# Reading a minibinder's interface with an AAA-type ATPase domain

A tryptophan projects from a short helix of our target, an ATPase AAA-type core domain-containing protein, offering a broad aromatic surface to a 73-residue minibinder. Every structure and every conclusion about binding here comes from computational prediction, not measurement.

Target sequence: MQVTQAASAELNATVNHLLVLVEAFDGMLLGATNREEDIDPALWRRFGMQLSVDLPGPDEIYAILKRYGEPFVFAEEFLDVLAKLTEGASPALLRQMMEGLKRSLVLGPRMKRDISDPSALVMQLIEAVKPPPEFEPPALWRSPRQAERLKGLAWPPERAS

Starting binder: SNTNVFLVKVKGKTYTIKSKDPSYSILDAIDKMEFQIKKEGDKDRLELVRKSKRAYENGEVEKFPGFKIVDLN

That tryptophan is the target's Trp44. Nearby, the binder's first and third strands flank the target strand running from Met28 to Thr33, while its second strand follows target Met49 to Leu51. Each candidate mutates the incumbent, the best binder so far.

## The helices and flanking strands

The first candidate combines D28F and V70I. Binder Asp28 forms a salt bridge with target Arg95, and binder Val70 rests against target Leu18. Our calculations indicate that the pair is roughly neutral toward complex formation, so the incumbent stays. Phe28 meets target Ile64, Tyr68 and Pro91, while Ile70 reaches target Leu21 and Leu29. New hydrophobic contact may offset the lost charge pair, but the two effects cannot be separated.

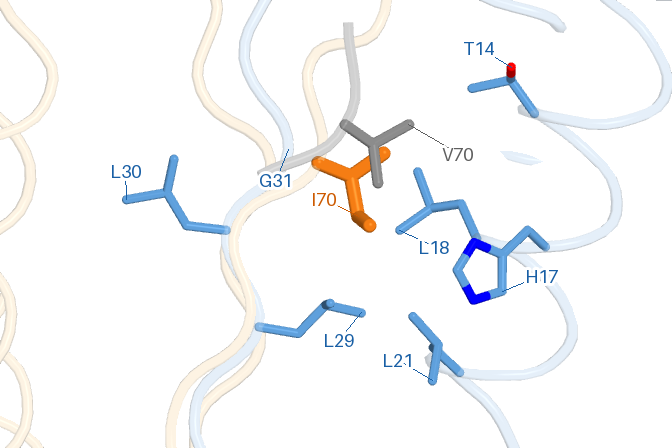
V70I near target Leu18, Leu21 and Leu29, with the old side chain gray, the new one orange and target residues blue. Only one of the repeated predictions is pictured each time, with dashes for its possible hydrogen bonds; the discussion ignores those that don't recur across predictions.

E57Q alters a glutamate in the binder's second helix that pairs with target Arg67. Grafting it onto the incumbent improves the predicted grip, and it is carried forward. Gln57 has no steady partner, although binder Thr16 gains a hydrogen bond to the backbone of target Phe47. The local contacts do not explain the gain.

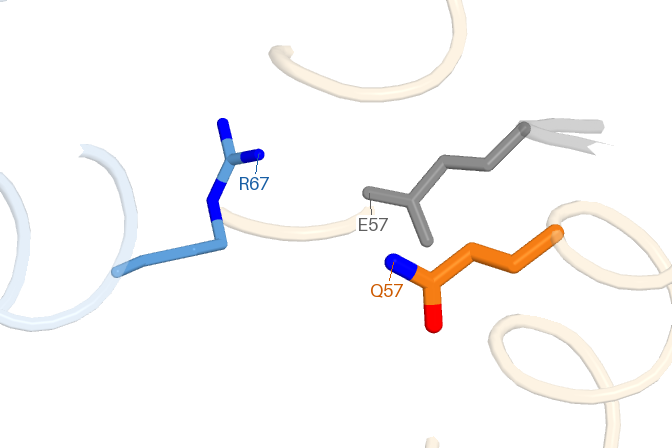
E57Q beside target Arg67.

T14Y replaces a second-strand threonine that touches target Arg46 and Phe47 and hydrogen-bonds to the former's backbone. This variant is predicted to associate about as readily as the incumbent and is not kept. The ring adds contact with target Val22 but gives up the hydrogen bond, perhaps an even trade in this pose.

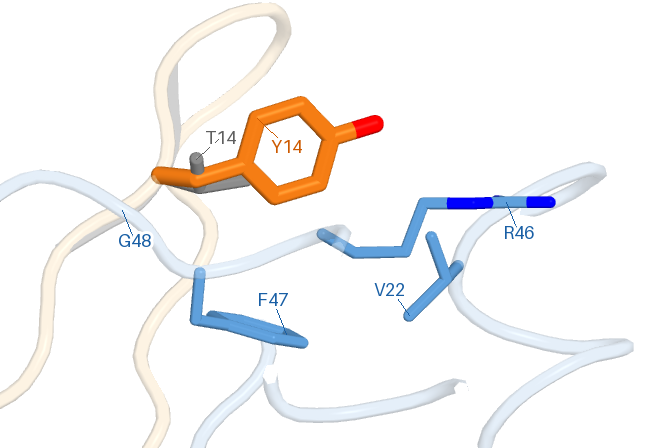
T14Y with target Val22, Arg46 and Phe47.

F35I removes a ring in the binder's first helix that lies against target Asp59 and Glu60. The calculations indicate that this disfavors the complex. Ile35 touches only Glu60, so the shorter side chain probably covers too little surface.

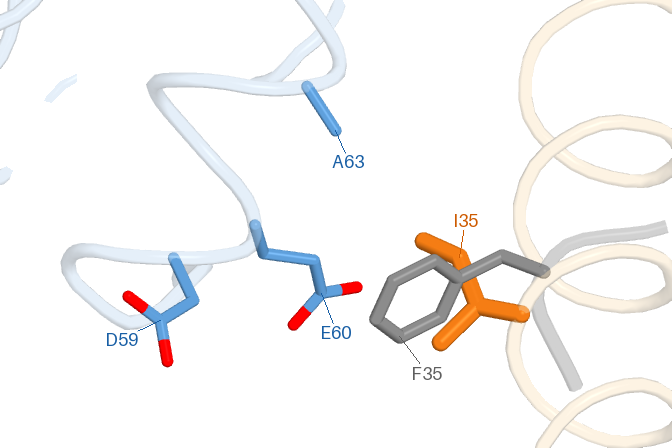
F35I with target Asp59, Glu60 and Ala63.

V8Y and K68I come together. Binder Val8 contacts target Leu30, while binder Lys68 lies against target Leu21 and Phe25. Adding the pair greatly loosens the predicted grip. Tyr8 gains target Met28, Ile68 gains target Leu29, and binder Met33 loses target Met28. Crowding around that methionine is plausible, but neither mutation can be blamed individually.

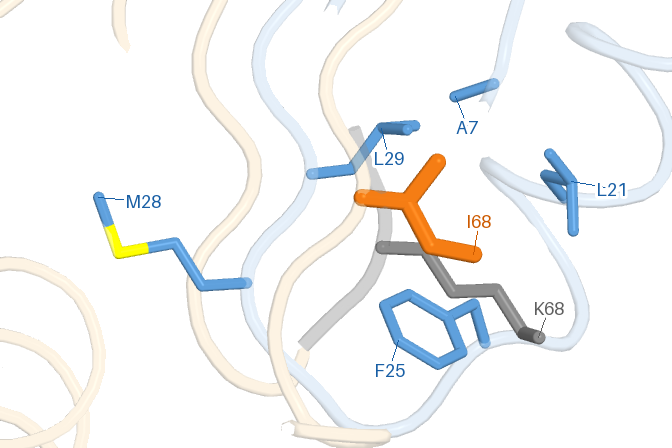
K68I among target Leu21, Phe25, Met28 and Leu29.

## The second strand and neighboring loops

Y24F removes the hydroxyl from a binder loop tyrosine touching target Val53 and Pro91. The variant is expected to associate less readily than the incumbent. Phe24 keeps Val53 but loses Pro91, suggesting that the hydroxyl extends the ring's reach or helps position it.

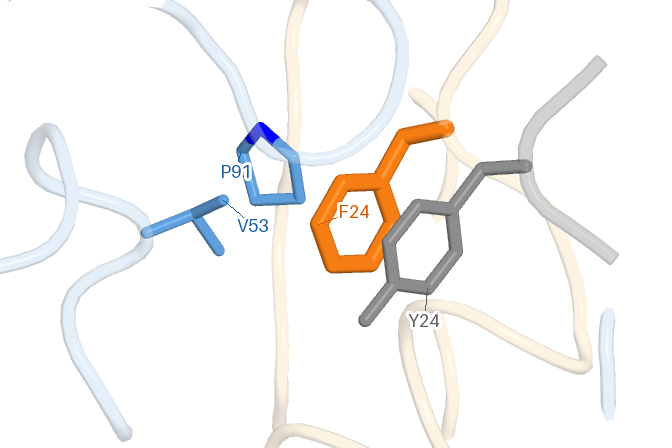
Y24F with target Val53 and Pro91.

The next candidate pairs T16S with S23N. Binder Thr16 touches target Trp44 and hydrogen-bonds to the backbone of target Phe47, Met49 and Leu51; binder Ser23 only grazes target Arg95. Our calculations indicate that the pair favors the complex, and both mutations join the incumbent. Ser16 preserves those bonds, binder Val5 now reaches the tryptophan, and Asn23 bonds through its backbone to target Arg95. The strand may seat better without threonine's methyl group, or the loop may be better anchored; either mutation could be responsible.

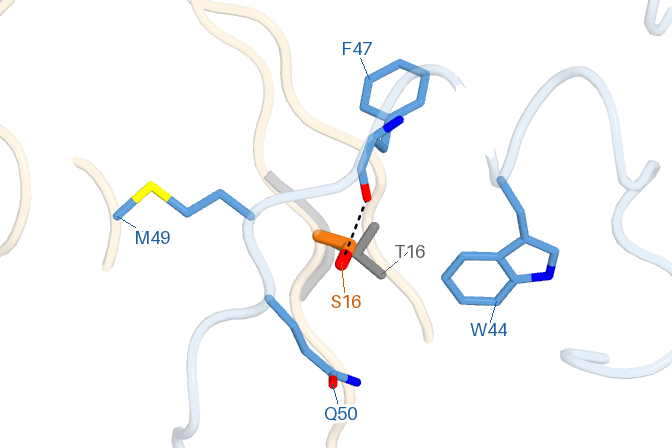
T16S with target Trp44, Phe47, Met49 and Gln50.

T3P changes a residue near the binder's amino terminus that brushes target Thr33 through Glu36. Grafting it on sharply weakens the modelled grip. Pro3 contacts target Ala32 and Thr33, but binder Val5 leaves target Trp44, and binder Ser19 and Lys20 lose their hydrogen bonds to target Asp54. Proline's constrained backbone may shift the whole binder.

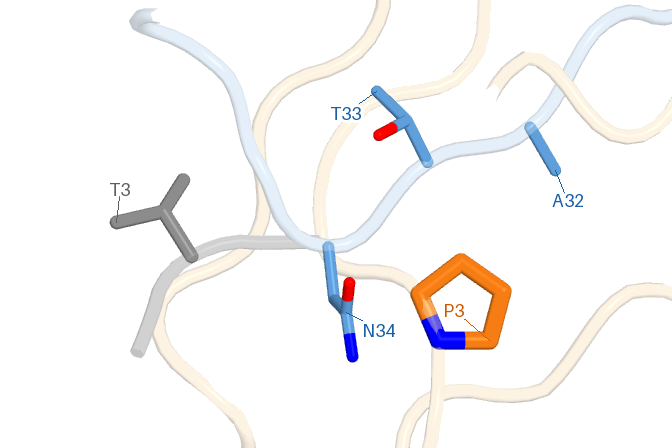
T3P near target Ala32, Thr33 and Asn34, with the old binder laid onto the new pose.

## Around the target's Met28, Leu30 and Leu51

L48K puts a charge on the binder's second helix, where leucine covers target Gly27 and Met28. The variant is predicted to associate less readily. Lys48 merely skims target Asp26, and binder Lys11 loses its backbone bond to target Gly27. A nearby acid apparently cannot make up for the lost nonpolar cover.

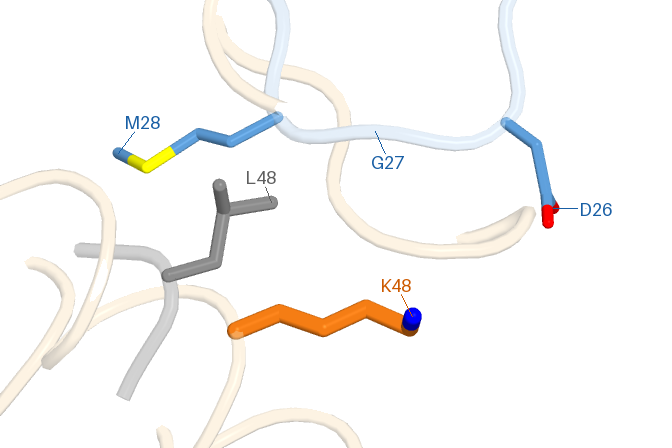
L48K with target Asp26, Gly27 and Met28.

I26K replaces a first-helix isoleucine that rests on target Leu30. The calculations indicate that it strongly disfavors the complex. No reliable binding arrangement emerges, so there are no new contacts to read. Burying a charge against leucine is probably costly, and the binder's own fold could suffer too.

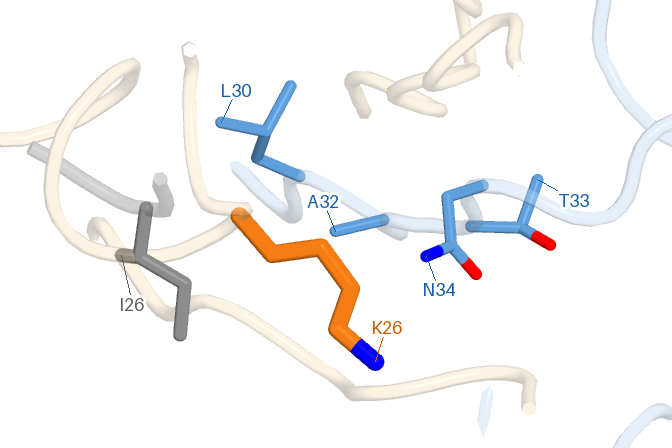
I26K with target Leu30, Ala32, Thr33 and Asn34.

Q36R lengthens a binder side chain lying against target Leu51. Adding it loosens the predicted grip. Arg36 still touches that leucine and finds no new partner, while binder Asp28 loses close packing with target Arg95. An unpaired charge may suit this nonpolar spot poorly.

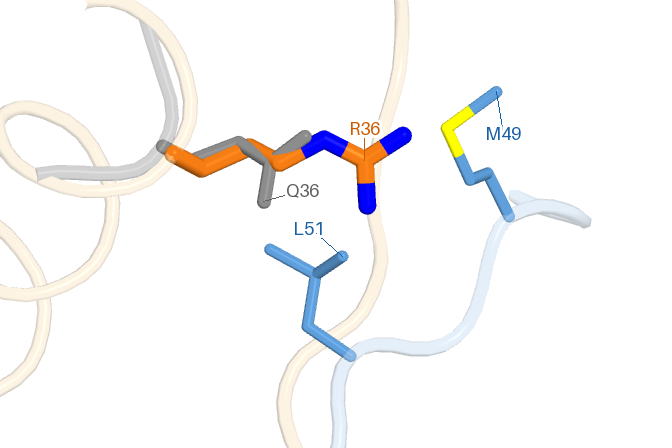
Q36R with target Met49 and Leu51.

K20A and K32G shorten two binder lysines. Lys20 touches target Phe135 and bonds through its backbone to target Asp54; Lys32 lies across target Leu51 and Val53 and pairs with target Glu60. This variant is expected to associate far less readily, and its placement cannot be modelled with confidence. Glycine removes both a nonpolar stem and a charged tip and can destabilize a helix, although K20A may share the blame.

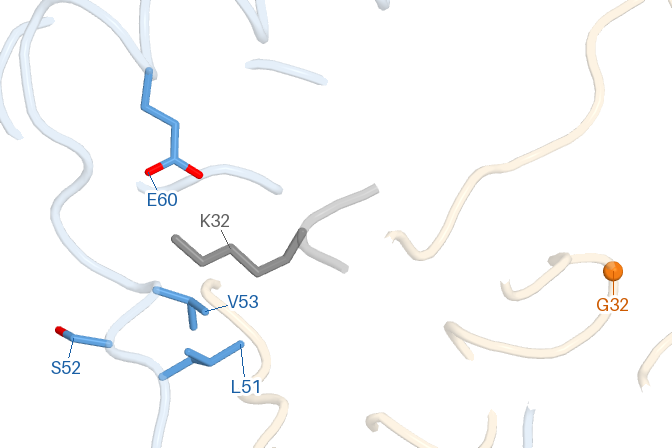
K32G near target Leu51, Val53 and Glu60, with the variant laid onto the earlier design's pose.

## Along the strands and at the carboxyl terminus

V5Q makes a polar residue of the binder valine nestled against target Glu36, Ile39 and Trp44. Our calculations indicate that it disfavors the complex. Gln5 keeps the backbone bond to target Thr33 and still meets the tryptophan, but loses the isoleucine. A compact hydrophobic group probably fits this corner better.

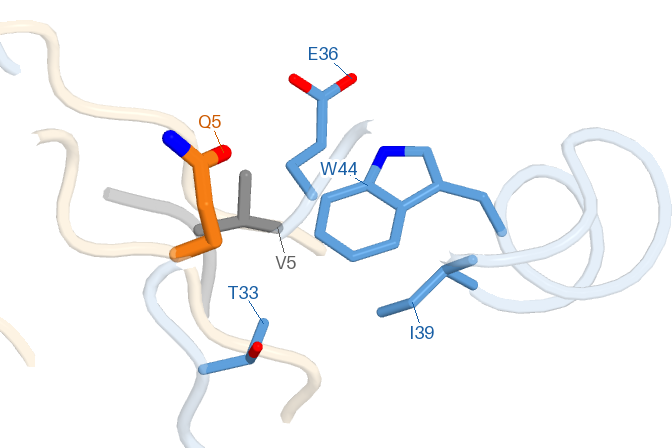
V5Q with target Thr33, Glu36, Ile39 and Trp44.

I17V trims one carbon from a binder side chain spanning target Leu51 and Val53. Grafting it on greatly loosens the predicted grip. Val17 reaches only Leu51, and the following stretch of binder loses its contacts with target Asp54 and Pro132. The extra carbon may hold that whole segment in place.

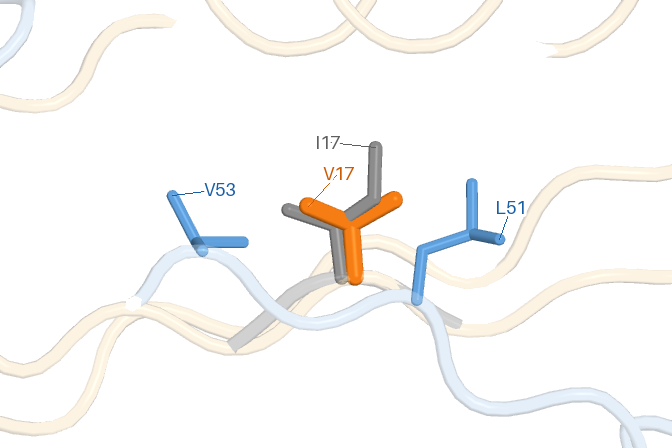
I17V with target Leu51 and Val53.

N73I replaces the binder's terminal asparagine, which hydrogen-bonds to target Thr33 and Asn34. The variant is predicted to associate much less readily. Ile73 touches target Thr33 and Asp38, but its side chain cannot hydrogen-bond, and the binder's distant bonds to target Asp54 also disappear. The amide probably secures this end of the interface.

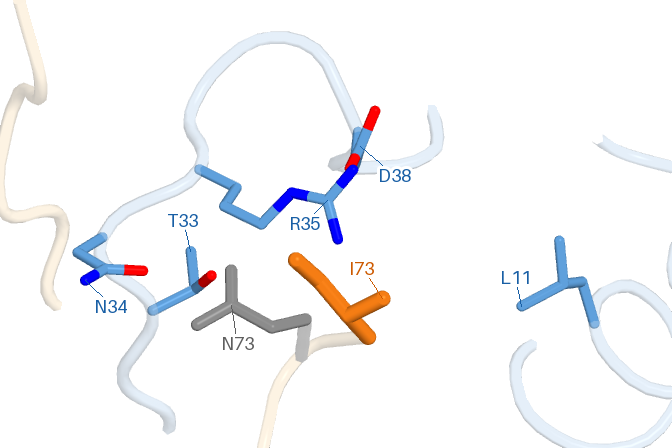
N73I with target Thr33, Asn34 and Asp38.

T14Y returns, now on an incumbent carrying Ser16 and Asn23, where binder Thr14 touches target Phe47 and bonds to the backbone of target Arg46. The calculations indicate that it favors the complex, and it is carried forward. Tyr14 lies against both residues and hydrogen-bonds to target Glu23. That bond is absent in the earlier, neutral candidate, so tyrosine's value may depend on its surroundings letting the hydroxyl reach a partner.

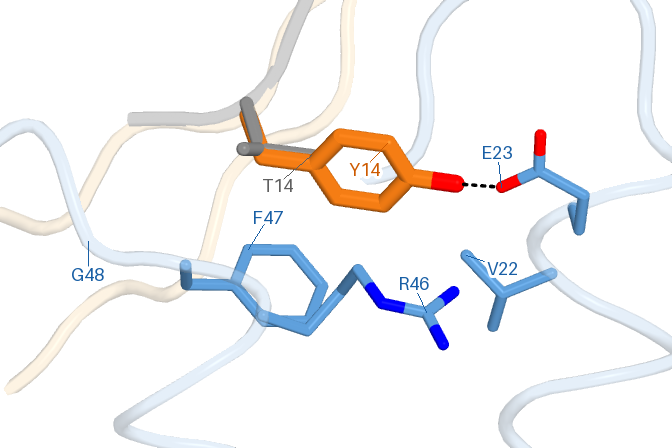
T14Y with target Glu23, Arg46 and Phe47.

S16P alters the binder serine that contacts target Trp44 and bonds to the backbone of target Phe47, Met49 and Leu51. Adding it severely weakens the modelled grip. Pro16 keeps the Leu51 bond but loses the others, along with the tryptophan. Unlike serine and threonine, proline has neither a backbone NH nor a hydroxyl, which probably disrupts the strand pairing.

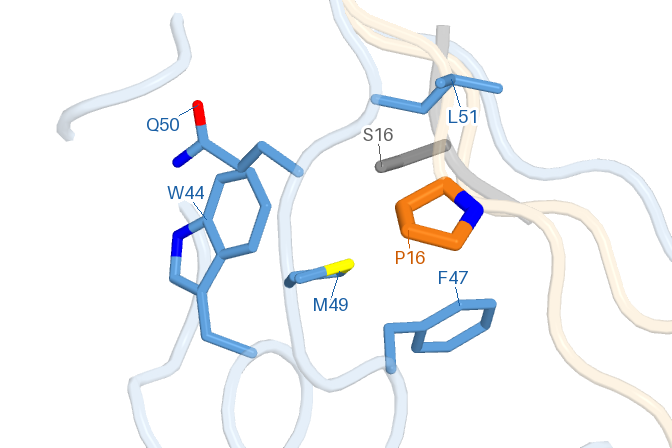
S16P with target Trp44, Phe47, Met49 and Leu51.

K20D accompanies L27Q. Binder Lys20 bonds through its backbone to target Asp54, and binder Leu27 rests on target Tyr68. The variant is expected to associate less readily. Asp20 has no steady partner and Gln27 turns to target Arg67, although binder Asp21 gains a salt bridge with target Arg95. Repulsion from target Asp54, lost hydrophobic contact, or both could be responsible.

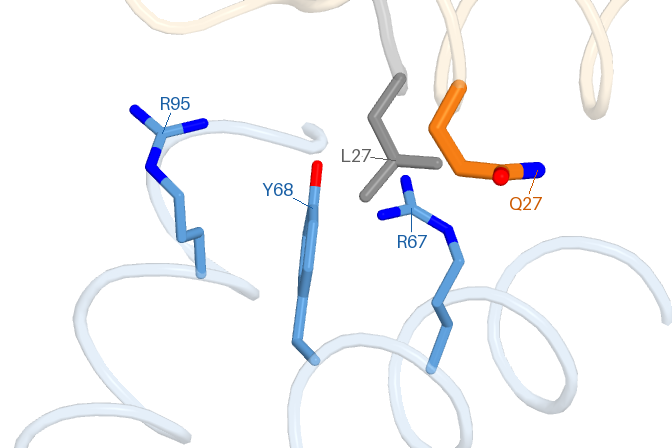
L27Q with target Arg67, Tyr68 and Arg95.

## The whole interface

The best design carries T14Y, T16S, S23N and E57Q. It has a confidently modelled interface and is predicted to bind far better than the starting binder.

Final binder: SNTNVFLVKVKGKYYSIKSKDPNYSILDAIDKMEFQIKKEGDKDRLELVRKSKRAYQNGEVEKFPGFKIVDLN

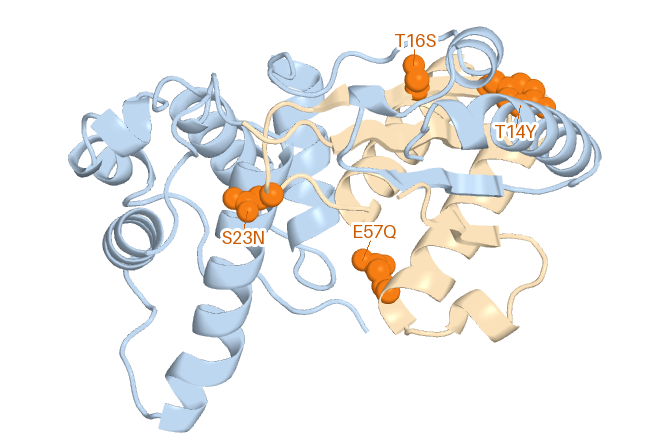
The final complex, with the target pale blue, the binder pale orange and the side chains that differ from the start as orange spheres.

The predictions favor a binder that pairs its backbone along both sides of target Met28 to Thr33 and beside target Met49 and Leu51. Hydrophobic side chains support that frame: binder Val5 by target Ile39 and Trp44, Ile17 across target Leu51 and Val53, Ile26 on target Leu30, and Leu48 over target Met28. Rings suit binder positions 24 and 35, with tyrosine preferred at 24.

Polar groups are favored where they find partners: binder Tyr14 with target Glu23, Ser16 with the backbone of target Phe47, and Asn73 with target Thr33 and Asn34. Binder Lys32 with target Glu60 also looks worth keeping, though it is never tested alone, whereas neutral glutamine outperforms a salt-bridging glutamate at binder position 57.

The predictions argue against proline at binder positions 3 and 16, positive charge at 26, 36 and 48, glutamine at 5, and shorter side chains at 17 and 35. They also suggest protecting the hydrogen bonds to target Asp54, whose loss accompanies several of the largest predicted setbacks.